The target is a CdiI immunity protein domain-containing protein from Pseudomonadota.

Target sequence: MRMQESLVSMDEGAAQLRLSGPLSEWLFSSKFWSDFNAKHGTMFDQFEEDEADVTVVNAVVEALDGRIRALRELDACNVEFVYRWASEHEPLTTSVPRELLLSELARFRDFLVDAVAKNRCVTFSL

Starting minibinder: VNYYRFLRKSREGREFLTELKRESDALKEELRSRGLEDADEFRRIVKEKKVQAFAEFEAREAAQ

In silico complex, binder last:
Amino acid sequence: MRMQESLVSMDEGAAQLRLSGPLSEWLFSSKFWSDFNAKHGTMFDQFEEDEADVTVVNAVVEALDGRIRALRELDACNVEFVYRWASEHEPLTTSVPRELLLSELARFRDFLVDAVAKNRCVTFSL
Amino acid sequence: VNYYRFLRKSREGREFLTELKRESDALKEELRSRGLEDADEFRRIVKEKKVQAFAEFEAREAAQ
Repeated sequence: MRMQESLVSMDEGAAQLRLSGPLSEWLFSSKFWSDFNAKHGTMFDQFEEDEADVTVVNAVVEALDGRIRALRELDACNVEFVYRWASEHEPLTTSVPRELLLSELARFRDFLVDAVAKNRCVTFSL
Repeated sequence: VNYYRFLRKSREGREFLTELKRESDALKEELRSRGLEDADEFRRIVKEKKVQAFAEFEAREAAQ
């Protein structure tokens, strides 16, 4: 089973950014969204779609900046994580270059910064 | 999304969100057990469930 991609969009879908399977699954596996939800009272979750206003979008930008900083300080060239469980005892893992995650996080962050600057809501299809 | 924050301010809203989360998780698990692998279809089915749940909640609140 392949790693599932996410889509973020604004302007009724006219502007879109696709989050690769590795990035999308890593954000869930590393508890990015669950930690964000606990802090901000949101309910972002995999296989769900939610629209966020500028206040929430800006909070996501701040959370992404934290992840970018943490990855830059990481002493490893690769990030290993579980993206699925084939059975109760069989995790499916992958190893992704740190630089790939940093590059994609920067693009994700920049898309959201642009939405904030334009005062646009963003739809997260995660 | 700001609507979730608003709902958390009352007991009725918090109870609704807790049940919504439980029901969404159960639905996803059922879809996985049936072998569904298409993420867009997951999103569509879960979205339809959430829309219905919100409509029912709002109707109950308007009738109280």

All structures and binding effects here are model predictions, and experiments might show otherwise.

## Step 1: V1D and R43Q

With V1D and R43Q applied to the binder, predicted binding was reduced. R43, on helix 3, had hydrogen-bonded to the target backbone at E5 and L126 and rested against target F47 and S125. The variant docked differently, with Q43 bonding to target S34 and the N-terminal D1 to target E5, despite their like charges. The starting design remained the parent.

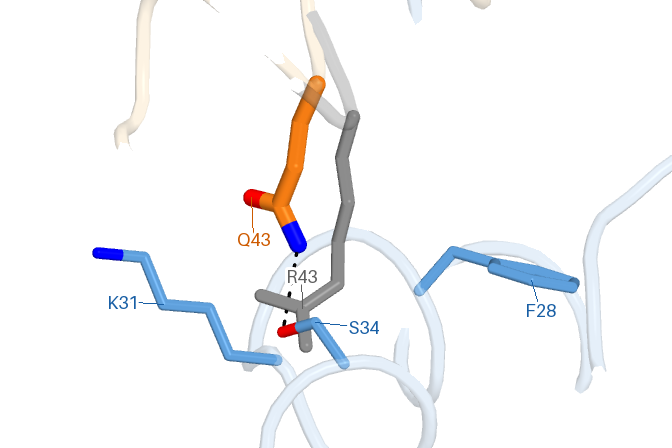
R43Q near target F28, K31 and S34, with the old binder overlaid on the new pose (old side chain gray, new orange, target residues blue). Each close-up shows one of several predicted models, with close polar atoms joined by dashes; the text goes by what most predictions agree on, which may be fewer bonds.

## Step 2: R32L and R43E

In terms of modelled binding, R32L with R43E was a large step backward. On helix 2, L32 lost the arginine's faint touch on target F47. The pose changed again, with E43 pairing with target K31. Both substitutions at position 43 accompanied redocking, suggesting that arginine's backbone bonds helped position the binder.

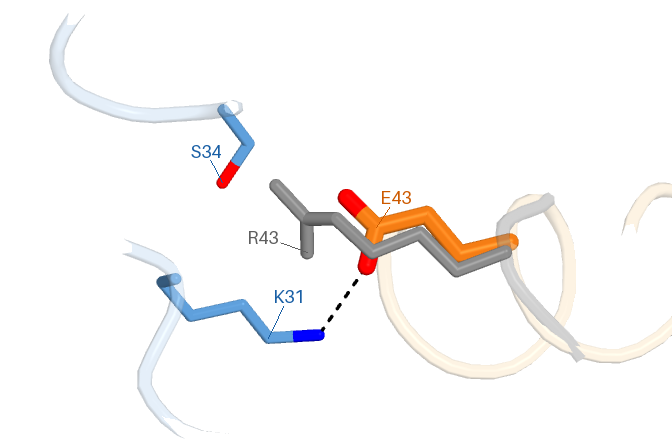
R43E near target K31 and S34, with the old binder overlaid on the new pose.

## Step 3: K21R and L36F

The K21R/L36F variant showed reduced predicted binding. On helix 2, R21 kept the lysine's contacts with target M43 and D45 and added a salt bridge to target E48. Loop position 36 made no lasting contact before or after. The contacts did not explain the loss.

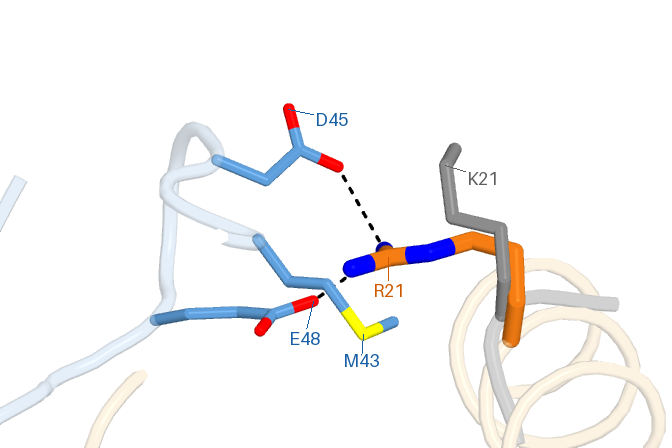
K21R with target M43, D45 and E48.

## Step 4: R5V and S24Y

The computed effect of R5V with S24Y was strongly unfavorable. Two glancing contacts became closer, V5 on helix 1 against target G41 and Y24 on helix 2 against target E48. However, binder K21 lost its salt bridge to target D45, and the added packing may have been poor compensation on so acidic a surface.

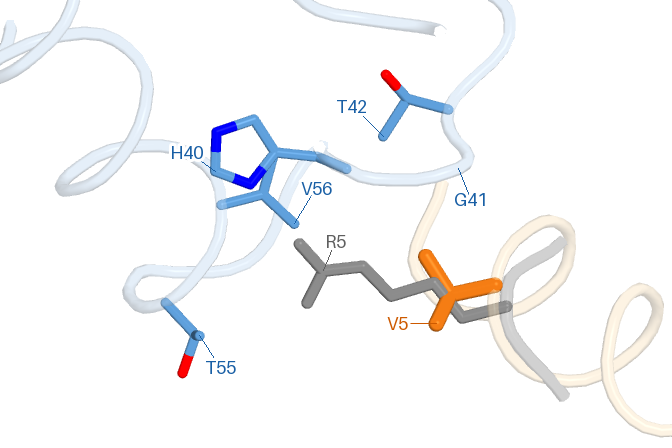
R5V with target H40, G41, T42, T55 and V56.

## Step 5: A39G and F42I

The binder with A39G and F42I was a stronger predicted hit and became the parent. On helix 3, G39 largely gave up alanine's packing against target Q4 and F47, while I42 stayed on that phenylalanine. Binder K28 and R32 now packed against the ring too. Smaller side chains may have let helix 2 settle closer, though neither mutation was tested alone.

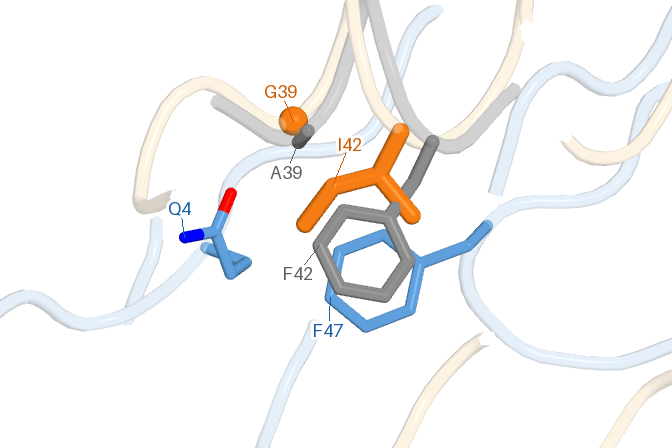
A39G and F42I with target Q4 and F47.

## Step 6: R32Y and V46N

The R32Y/V46N variant's affinity was estimated to be far lower than the parent's. Y32 preserved the packing against target F47 and R84. On helix 3, N46 replaced valine's packing against target E48 with hydrogen bonds to that residue and the target F47 backbone. Those bonds perhaps failed to repay the cost of stripping water from an amide.

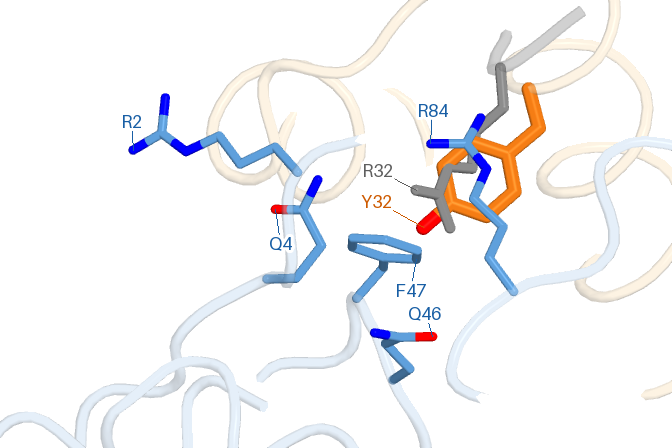
R32Y with target Q46, F47 and R84.

## Step 7: G39H and K50N

With G39H and K50N applied, binding was predicted to weaken. H39 restored packing against target Q4 and F47, but binder E37 lost its backbone bond to that glutamine. On helix 3, N50 reduced a salt bridge with target E48 to a neutral hydrogen bond. Either the added bulk or the missing charge could have mattered.

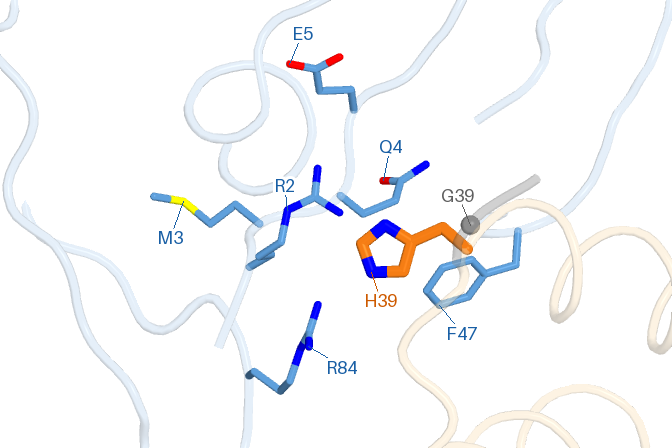
G39H with target Q4, E5, F47 and R84.

## Step 8: K21H and I42Y

For predicted binding, K21H with I42Y was a major setback. The binder adopted another pose, in which H21 lacked the salt bridge to target D45 and Y42 had left target F47. Histidine is short and mostly uncharged, and tyrosine is bulkier than isoleucine, so either could have upset the fit.

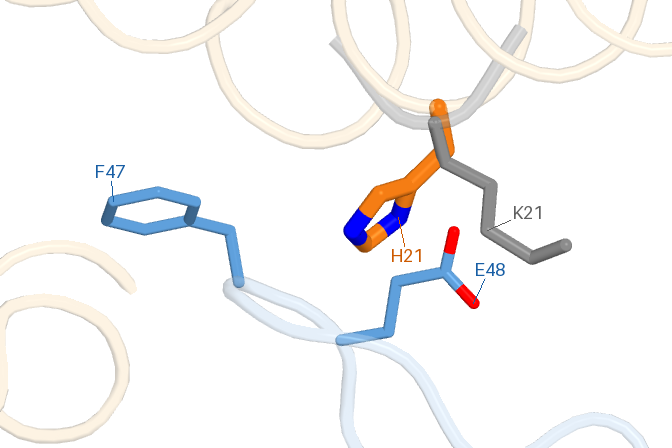
K21H near target F47 and E48, with the old binder overlaid on the new pose.

## Step 9: S24L and K50R

The S24L/K50R variant showed improved modelled binding and became the parent. Local contacts offered little explanation: L24, like serine, only grazed target E48, and R50 lost lysine's salt bridge to it. Farther away, binder V1 gained packing and a backbone hydrogen bond with target D50, which lost its bond to binder Y4, and binder R5 bonded to the target H40 backbone. The gain may have come from this reseating of the N-terminus.

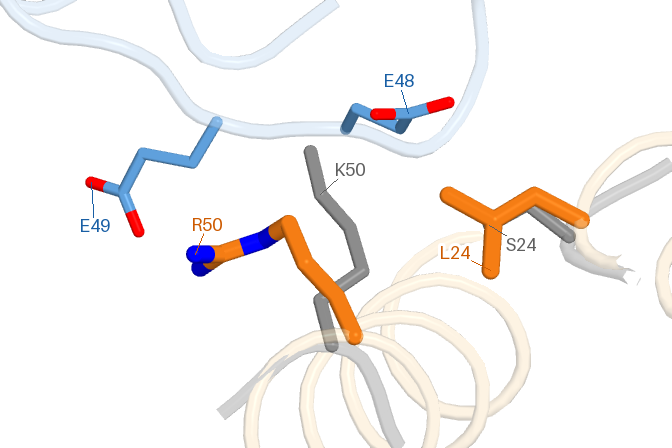
K50R and S24L with target E48 and E49.

## Step 10: L17S and L24Y

The predicted effect of L17S with L24Y was unfavorable. On helix 2, S17 gave up leucine's hydrophobic contact with target M43. Y24 leaned on target E48, while binder N2 and R8 lost bonds to target D53 and G41, respectively. Tyrosine at position 24 had now accompanied two losses, though never alone.

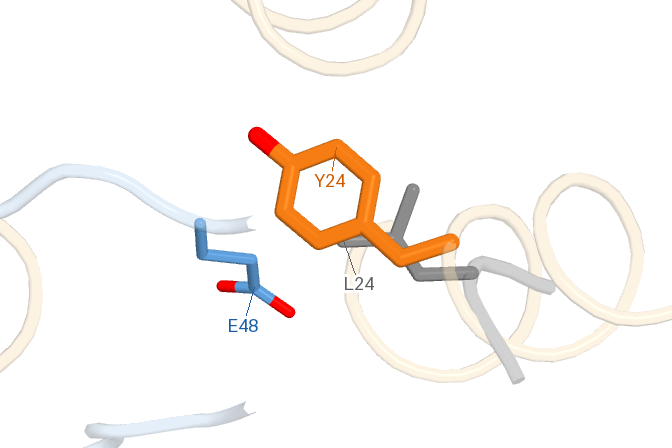
L24Y with target E48.

## Step 11: E37Q and R43E

The binder with E37Q and R43E was a far weaker predicted hit and could not be placed reliably. In the parent, loop residue E37 had formed a salt bridge with target R84, which glutamine cannot do. Nor can glutamate donate the hydrogen bonds that R43 had offered the target backbone.

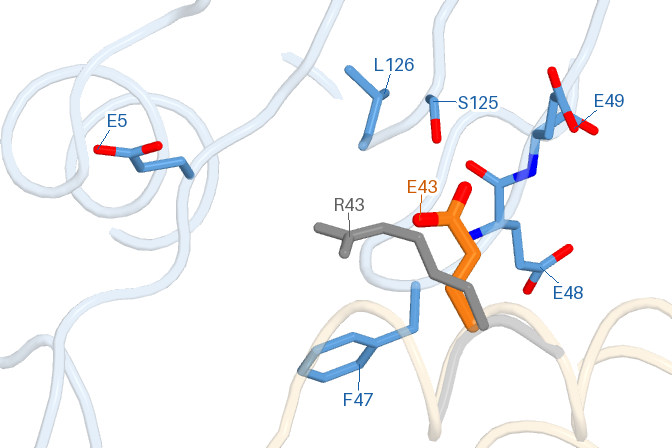
R43E near target E5, F47, S125 and L126, with the variant overlaid on the parent's pose.

## Step 12: V1M and R8Q

The V1M/R8Q variant's affinity was estimated to be close to that of the parent, which was retained. M1 kept the backbone pairing with target E51 but lost packing against target A52 and V56. On helix 1, Q8 held target G41 but released target T42. New salt bridges from binder R50 to target E48 and D50 may have offset these losses.

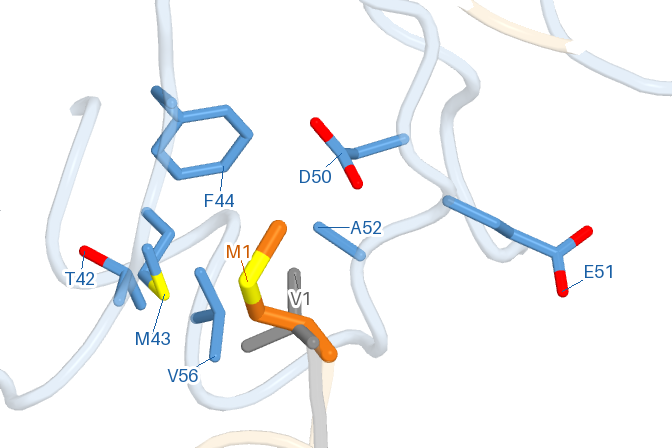
V1M with target T42, F44, D50, E51, A52 and V56.

## Step 13: R32I and R34Q

With R32I and R34Q applied, predicted binding was maintained, and the parent stayed. I32 touched target M1 instead of target F47 and R84, removing a repulsion between arginines, but binder E37 lost its bridge to target R84. These effects perhaps cancelled. Position 34, on helix 2, engaged the target in neither form.

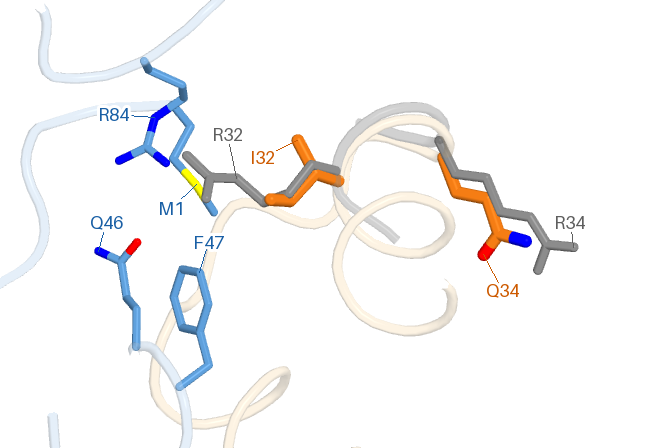
R32I and R34Q with target M1, Q46, F47 and R84.

## Step 14: R5Q and K28E

In computed binding, R5Q with K28E fell far behind the parent, leaving no reliable pose. K28, on helix 2, had bridged target D45 and E48 and bonded to the target Q46 backbone. Glutamate between those acids would probably be repelled, although Q5 may also have cost the bond to target H40.

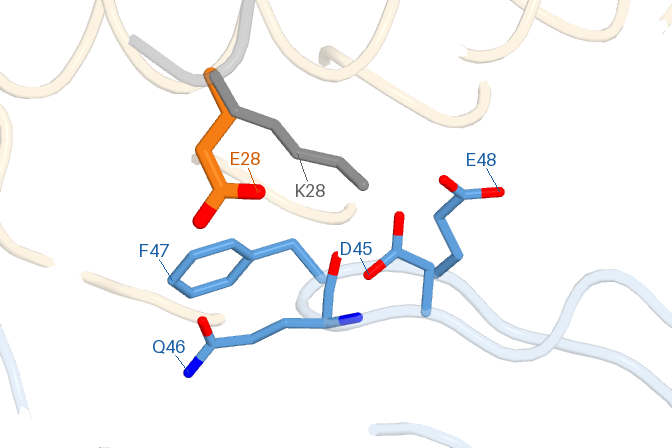
K28E near target D45, Q46, F47 and E48, with the variant overlaid on the parent's pose.

## Step 15: K28R and E37M

The K28R/E37M variant showed sharply reduced predicted binding, and its placement was uncertain. R28 preserved the charge, but its broad guanidinium may not have fitted where lysine did. M37, meanwhile, could not form a salt bridge with target R84.

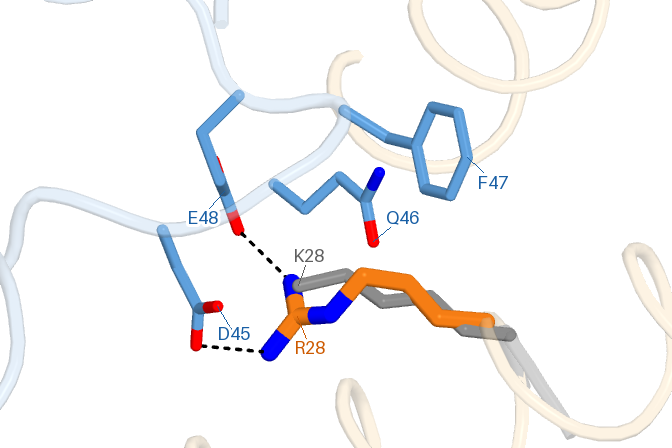
K28R with target D45, Q46, F47 and E48.

## Step 16: K21R and E37W

The modelled effect of K21R with E37W was unfavorable. R21 again reached target D45 and E48, while W37 exchanged polar bonds with target Q4 and R84 for packing against target M1. Binder R32 also came off target F47. The extra salt bridge apparently did not outweigh these losses.

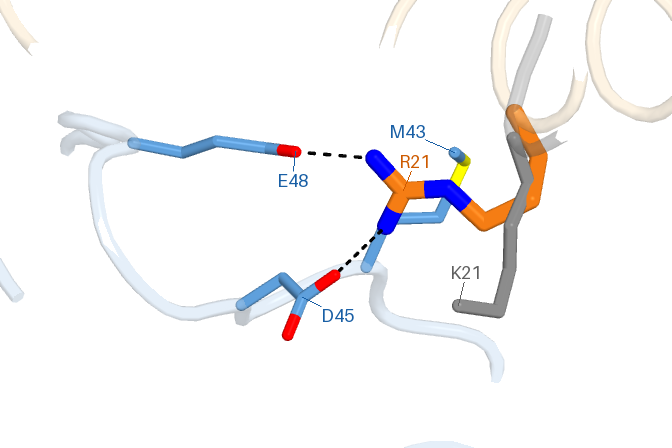
K21R with target M43, D45 and E48.

## Step 17: N2E and I42F

The binder with N2E and I42F was predicted to be a much weaker hit. The pose shifted: E2, on helix 1, lost the hydrogen bond to target D53, F42 left target F47, and binder V1 released target F44 and D50. Repulsion between E2 and target D53 was a plausible cause, but the restored phenylalanine may have contributed.

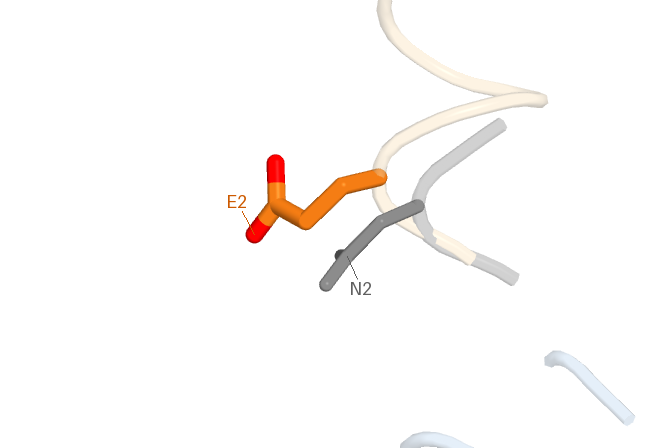
N2E, with the old binder overlaid on the new pose.

## What this target wants

The best design was the parent from step 9, carrying S24L, A39G, F42I and K50R, and it was predicted to bind far better than the start.

Final sequence: VNYYRFLRKSREGREFLTELKRELDALKEELRSRGLEDGDEIRRIVKEKRVQAFAEFEAREAAQ

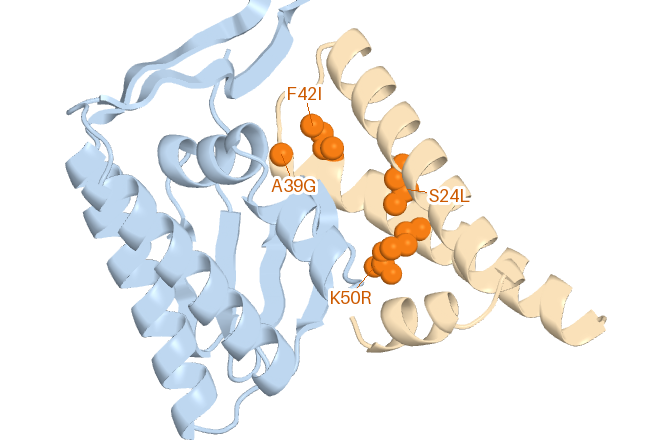
The final complex, target pale blue and binder pale orange, with side chains that differ from the start as orange spheres.

The predictions favored lysines at binder positions 21 and 28 facing the acidic patch of target D45 and E48, R43 bonding to the target backbone, and E37 opposite target R84. They also favored compact residues around target F47 and E48 (binder G39, I42 and V46), hydrophobic L17 against target M43, and L24 with R50 as a pair. At the N-terminus, the preferred designs had a hydrophobic first residue, neutral N2 beside target D53, and hydrogen-bond donors at positions 5 and 8.

They disfavored acids at binder positions 2, 28 and 43, aromatics at 24 and 42, and asparagine at 46, and gave no support for arginine replacing lysine at 21 or 28. Because every mutation came with a partner, these single-position preferences remain inferences.